Student: A methionine sits amid the greasy side chains of this site, on an Hpt domain-containing protein from Pseudomonadota. The binder is a nanobody, numbered sequentially along its chain rather than by an antibody scheme.

Target: MSDNIEHLDLSALAELKEVMEEEFDILLETFLHDSAERVIQIKEAMKAQDAEALSRAAHSFKGSCTNIGVPILAKLCMEAEQKGKQNDLEGIEELVGSIEQSFTQVTQLLKEHLS

Starting nanobody: QVQLVESGGGLVQPGGSLRLSCAASGFTFDPDFYIIMGWFRQAPGQGLEAVAAIFWGGGGGYYADSVKGRFTISRDNSKNTLYLQMNSLRAEDTAVYYCAAIRFRISPGLTVKKYWGQGTLVTVSS

The two are predicted to dock like this:
Amino acid sequence: MSDNIEHLDLSALAELKEVMEEEFDILLETFLHDSAERVIQIKEAMKAQDAEALSRAAHSFKGSCTNIGVPILAKLCMEAEQKGKQNDLEGIEELVGSIEQSFTQVTQLLKEHLS
Amino acid sequence: QVQLVESGGGLVQPGGSLRLSCAASGFTFDPDFYIIMGWFRQAPGQGLEAVAAIFWGGGGGYYADSVKGRFTISRDNSKNTLYLQMNSLRAEDTAVYYCAAIRFRISPGLTVKKYWGQGTLVTVSS
Repeated sequence: MSDNIEHLDLSALAELKEVMEEEFDILLETFLHDSAERVIQIKEAMKAQDAEALSRAAHSFKGSCTNIGVPILAKLCMEAEQKGKQNDLEGIEELVGSIEQSFTQVTQLLKEHLS
Repeated sequence: QVQLVESGGGLVQPGGSLRLSCAASGFTFDPDFYIIMGWFRQAPGQGLEAVAAIFWGGGGGYYADSVKGRFTISRDNSKNTLYLQMNSLRAEDTAVYYCAAIRFRISPGLTVKKYWGQGTLVTVSS
């Protein structure tokens, strides 16, 4: 069985679940829906070569990922935010691809832990 | 002190529309804290059901399957007000609607606070 701990902070999620009780599922569903929109925004900013829009979307997504305990995705978002701030979109397609891949994996892992 | 005050409920015919408002006050925006705001409803004799939710300043929202395509959650930053636009209302939408906010931070220490409004009644009837 693959090691899932690198994509999720299970200790932080368990604490959050204990405190939030029945609202925990709504938090995770809201995170997943908000995150899907952020991935779309990041891809649109890349296509338009709009560094400011990329930085704004990545900054917001980084915050959500950090807060939920999704550290690998949060780090990728931080890198995208910094590239947008520096107006340096070299290699951005590969970075955005990594963000999409990590988000897909996080989504699968979170849904497995919700059931 | 955080307060949530709902308004906009009332009697409406099936197929009609209503817009609910939730005026939020006493929130201190802190970059280390995140806020989810949302609408929950309770029909007579039923449990509490989540309707829609959004992160403070977020782009996309969560919607229950029963309301997708009919309801829209939104926020007006200048008024600190959350909205629920309810279109194509059906009898099963009859409920007391509650505004809720969850303010939280995981690091440097887990902090979670939940806030609830007192509710506004929506009645959908011929």

Tutor: That is the target's Met20, which lies against the binder's CDR3 loop. Every structure and binding effect we discuss is inferred by computation, not observed.

Student: The binder's Phe55, in CDR2, rests on the target's Leu27, Thr30, Phe31 and Asp34. Would the Phe55→Leu candidate bind more weakly than the start, or more strongly?

Tutor: Probably neither; the predictions are roughly equal. Leucine loses Leu27 but keeps the rest, suggesting the ring is dispensable. Phe55 stays.

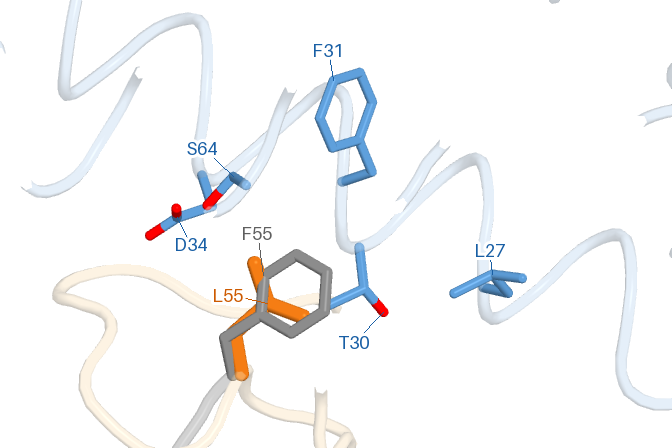
Phe55→Leu, with the old side chain gray, the new one orange, and target residues Leu27, Thr30, Phe31 and Asp34 blue. Throughout, dashed lines are the polar contacts of just the one model drawn; the text goes by what most predictions agree on, which may be fewer bonds.

Student: In CDR3, Phe104 touches the target's Met20, Leu27 and Asn67. How does Phe104→Trp look for binding?

Tutor: Promising: predicted binding improves. Tryptophan keeps those partners, reaches the target's Leu16 and hydrogen-bonds to the Asn67 backbone. Its larger ring system and NH donor may suit this mostly greasy spot, though neither is necessarily the cause. This becomes the best design so far.

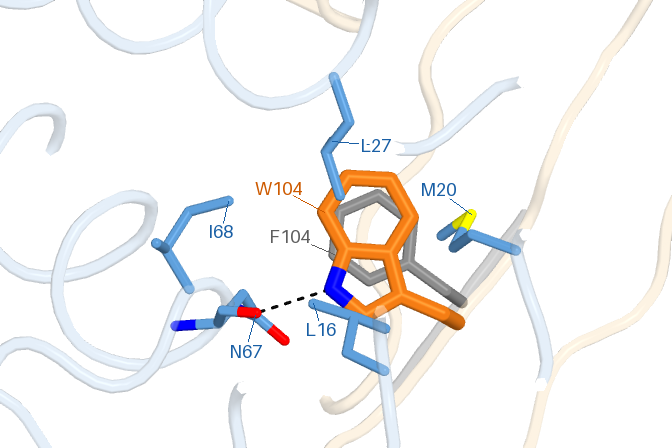
Phe104→Trp beside the target's Leu16, Met20, Leu27 and Asn67.

Student: Could Trp104→Leu, removing that ring from the target's Leu16, Met20, Leu27 and Asn67, cost the binder some grip?

Tutor: No, the modelled grip stays as before. Yet leucine touches only Leu27, so the contacts don't explain the tie, and we should be wary of crediting tryptophan's hydrogen bond. Trp104 is retained.

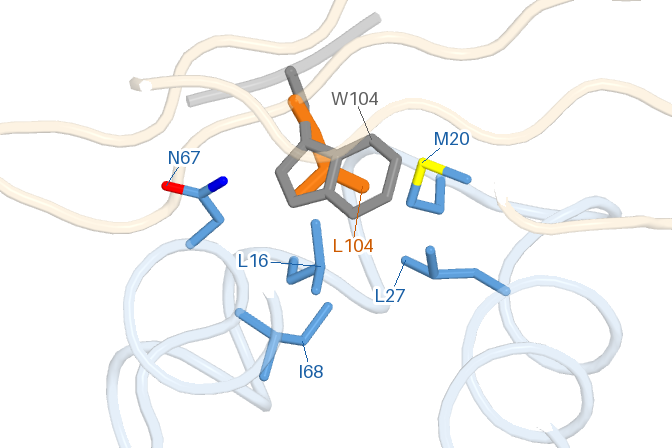
Trp104→Leu beside the target's Leu16, Met20, Leu27 and Asn67.

Student: With aspartate facing those same target residues, does Trp104→Asp outperform the best design so far?

Tutor: No, it is predicted to underperform. No reliable binding arrangement emerges, so its contacts are unknown. A likely difficulty is stripping water from a charged group to place it among methionine and leucines.

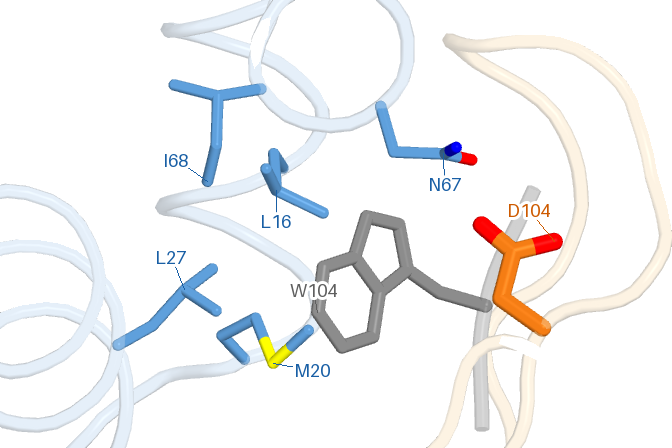
Trp104→Asp laid onto the earlier design's pose, near the target's Leu16, Met20, Leu27 and Asn67.

Student: With Trp104 in place, the binder's Phe55 still meets the target's Leu27, Thr30, Phe31 and Asp34. Say what Phe55→Leu does to the interaction now.

Tutor: Nothing notable; the computed interaction holds. This time leucine keeps just Thr30 and Asp34, so touching Leu27 and Phe31 from here seems optional. The swap is not carried forward.

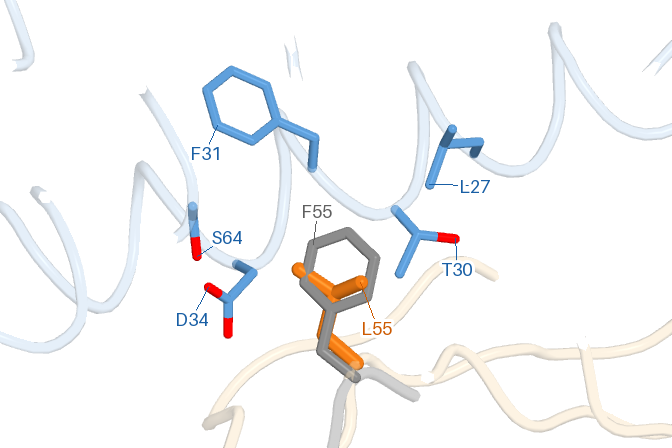
Phe55→Leu with the target's Leu27, Thr30, Phe31 and Asp34.

Student: Leu110 in CDR3 leans on the target's Glu15 and Leu16. Might Leu110→His be expected to bind more poorly?

Tutor: No; similar binding is expected. Histidine touches and hydrogen-bonds to Glu15 but leaves Leu16, while the binder's Trp104 loses Leu16 and its bond to the Asn67 backbone. The new polar contact may offset those losses. Leu110 stays.

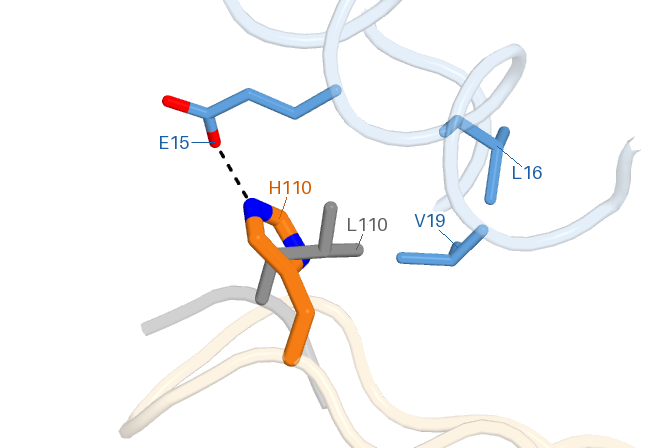
Leu110→His near the target's Glu15, Leu16 and Val19.

Student: Gly60 in CDR2 only grazes the target's Asp34. Would Gly60→Lys make binding weaker or stronger?

Tutor: Probably neither, by prediction. Lysine lies against the target's Glu37, and the binder's Ala53 picks up the target's Ile26. The opposite charges form no salt bridge in the model, perhaps explaining why little changes. Glycine remains.

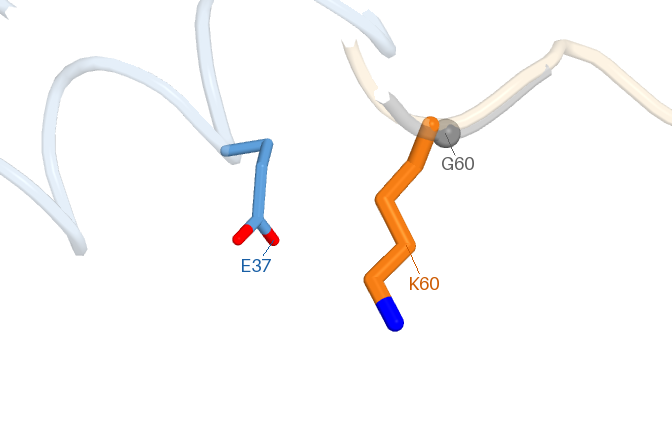
Gly60→Lys beside the target's Glu37.

Student: How does Phe55→Lys look, putting a charge where the ring meets the target's Leu27, Thr30, Phe31 and Asp34?

Tutor: Unremarkable, with predicted binding unchanged. Of those partners lysine keeps only Asp34, now with a salt bridge, and it hydrogen-bonds to the target's Ser60 and Ser64. Binder Ala53 gains target Ile26, while binder Tyr62 loses Thr30. Polar bonds plausibly compensate for lost packing. We keep Phe55.

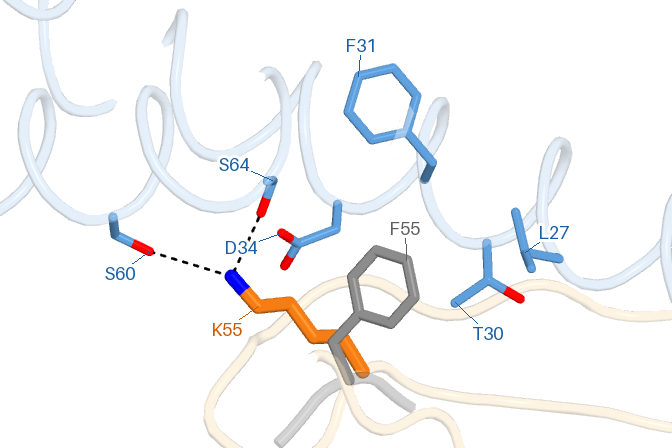
Phe55→Lys among the target's Leu27, Thr30, Phe31, Asp34, Ser60 and Ser64.

Student: Could Phe55→Thr, a much shorter side chain over that same patch, loosen the grip?

Tutor: No, the computed grip is about the same. Threonine touches only the target's Asp34 and hydrogen-bonds to it. Binder Ala53 again gains target Ile26, and binder Trp104 loses its packing against target Asn67. This position apparently accepts either greasy or polar contacts. The best design so far is unchanged.

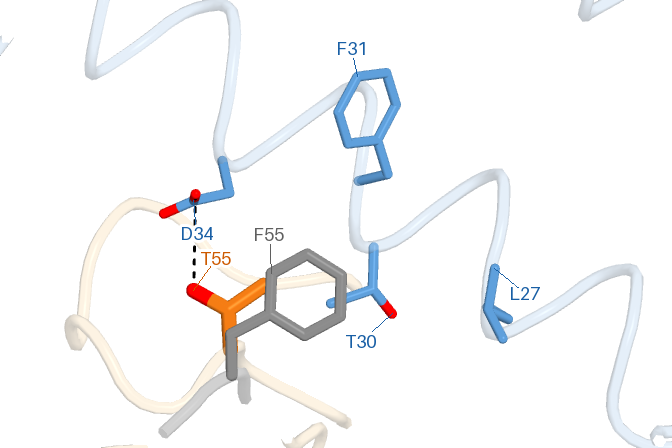
Phe55→Thr with the target's Leu27, Thr30, Phe31 and Asp34.

Student: Ile36 in CDR1 sits against the target's Leu27 and Thr30. Does the Ile36→Val candidate outperform the best design so far?

Tutor: No, they are predicted to perform alike. Valine reaches the same residues, so isoleucine's extra carbon probably contributes little. Ile36 stays.

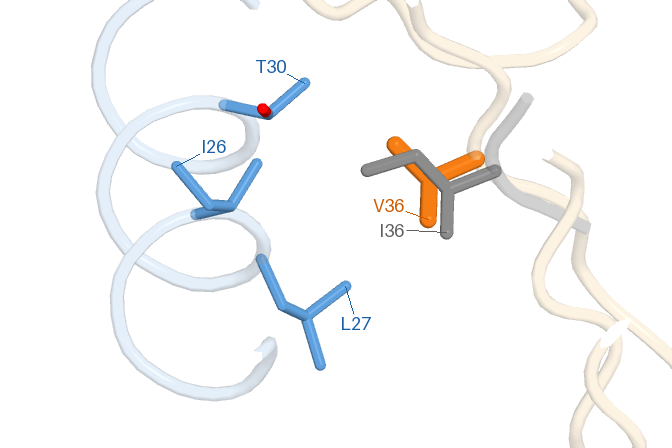
Ile36→Val near the target's Ile26, Leu27 and Thr30.

Student: Say what Phe55→Trp does, enlarging the ring that rests on the target's Leu27, Thr30, Phe31 and Asp34.

Tutor: It loosens the predicted interaction, and the binder cannot be placed with confidence. Since leucine, lysine and threonine are tolerated, the broad, rigid indole may simply not fit. The swap is dropped.

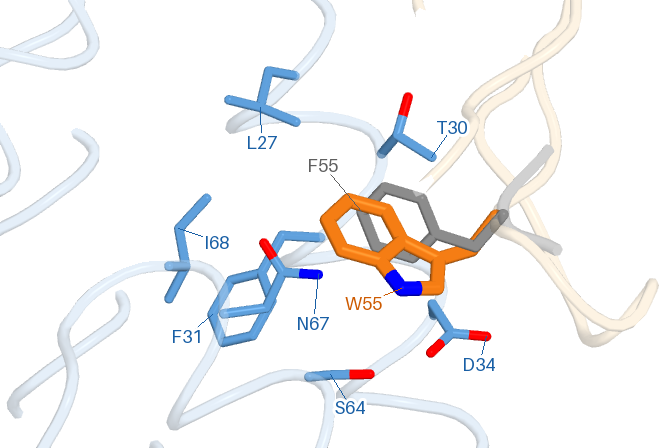
Phe55→Trp amid the target's Leu27, Thr30, Phe31, Asp34 and Asn67.

Student: Lys114 in CDR3 touches the target's Met20, hydrogen-bonds to its backbone and forms a salt bridge with Glu23. Might Lys114→Trp bind more poorly?

Tutor: Yes, poorer binding is expected. There is no trustworthy structure to inspect, but losing a flexible, positive side chain beside acidic target residues is a plausible cause, as is the added bulk. Lys114 is kept.

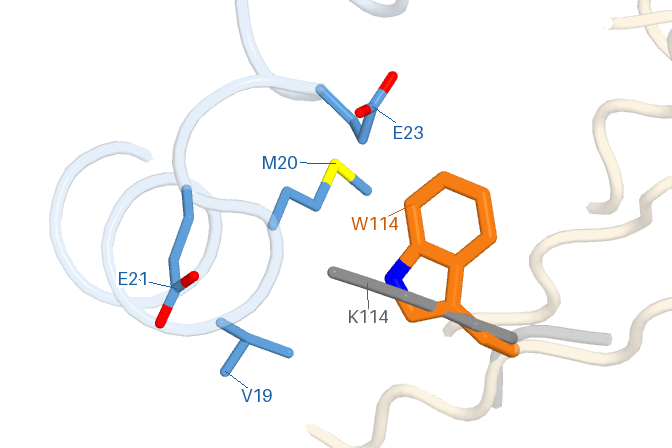
Lys114→Trp beside the target's Val19, Met20, Glu21 and Glu23.

Student: Gly59 in CDR2 hydrogen-bonds through its backbone to the target's Asp34. Would the Gly59→Val candidate bind more weakly or more strongly?

Tutor: Far more strongly, the prediction says. Valine keeps that bond and settles against the target's Glu37, Arg38 and Gln41. These polar residues have nonpolar stems, which probably offer its methyl groups a surface that glycine leaves unused. Meanwhile, binder Trp104 loses target Leu16 and trades its bond to the Asn67 backbone for one to the side chain. The best design so far now carries Val59 and Trp104.

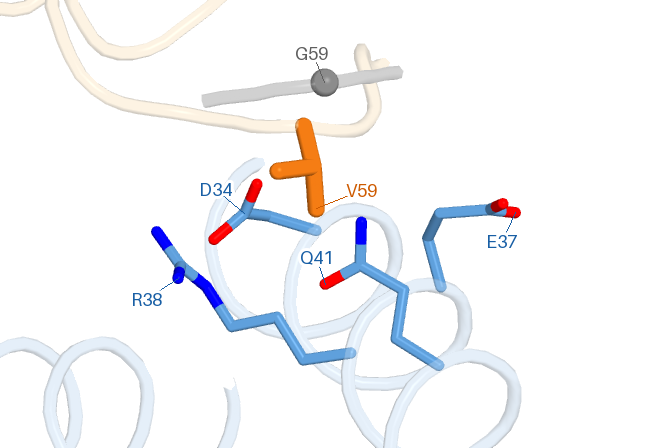
Gly59→Val with the target's Asp34, Glu37, Arg38 and Gln41.

Student: How does Val59→Thr look, given valine's bond to the target's Asp34 and its contact with Glu37, Arg38 and Gln41?

Tutor: Poor; modelled binding deteriorates. The backbone bond survives, but the packing disappears. Threonine has nearly valine's shape, with a hydroxyl replacing a methyl, which suggests that nonpolar character matters here. Val59 stays.

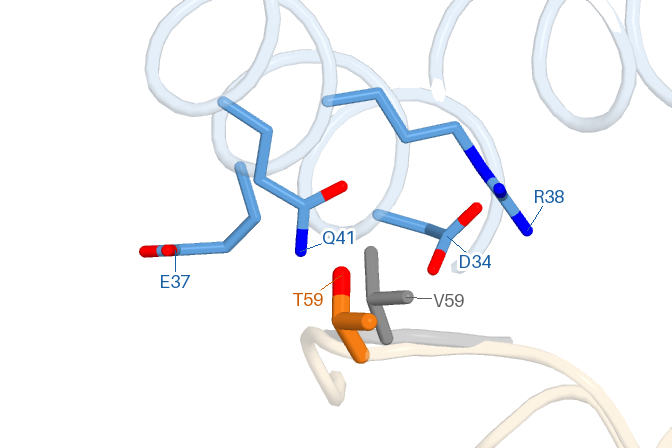
Val59→Thr with the target's Asp34, Glu37, Arg38 and Gln41.

Student: The binder's Leu110 now touches the target's Glu15, Leu16 and Val19. Could Leu110→Val cost some grip?

Tutor: No, the predicted grip tightens. Valine keeps the same partners, and the changes lie elsewhere. Binder residues Trp104 and Ile106 both gain contact with Leu16, Trp104's hydrogen bond returns to the backbone of target Asn67, and binder Lys114 loses a salt bridge to target Glu21. The shorter side chain may let CDR3 seat more snugly. This swap is kept.

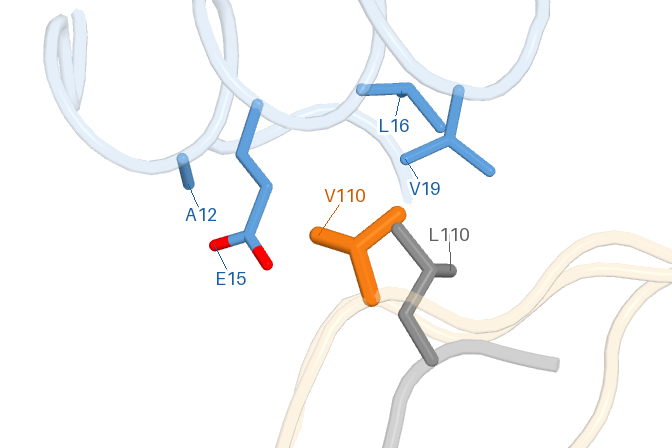
Leu110→Val near the target's Ala12, Glu15, Leu16 and Val19.

Student: Which candidate ranks best overall?

Tutor: The one combining Gly59→Val, Phe104→Trp and Leu110→Val. It is predicted to bind far better than the start, and its interface is modelled with confidence.

Its sequence: QVQLVESGGGLVQPGGSLRLSCAASGFTFDPDFYIIMGWFRQAPGQGLEAVAAIFWGGVGGYYADSVKGRFTISRDNSKNTLYLQMNSLRAEDTAVYYCAAIRWRISPGVTVKKYWGQGTLVTVSS

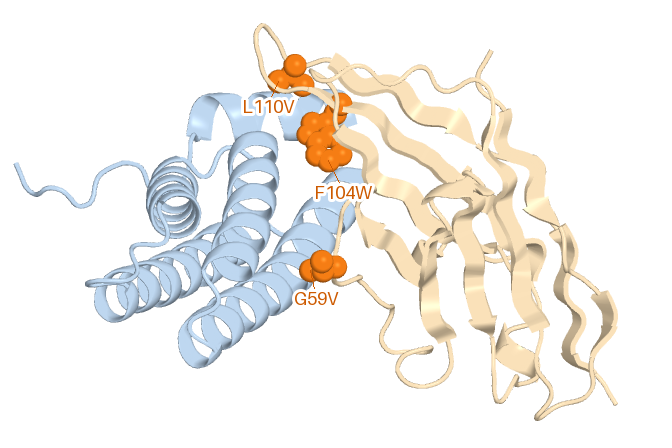
The whole final complex, target pale blue and binder pale orange, with the side chains that differ from the start as orange spheres.

Student: So what does this target want from a binder?

Tutor: The predictions favor nonpolar CDR3 side chains over the target's Leu16, Val19, Met20 and Leu27. On the binder, that means tryptophan at 104, though leucine does about as well, and compact valine at 110. Ile102, Ile106 and Val112 add contacts there but are untested. At that patch's acidic edge, the predictions favor keeping binder Lys114 paired with target Glu23.

In CDR2, they favor small, nonpolar valine at 59 over glycine or threonine, covering the target's Glu37, Arg38 and Gln41 while the loop's backbone bonds to Asp34. Binder position 55 tolerates varied chemistry despite its broad contacts, and the swaps at 36 and 60 make little difference. What the predictions warn against is aspartate at 104, threonine in place of valine at 59, and bulky tryptophan at 55 or 114.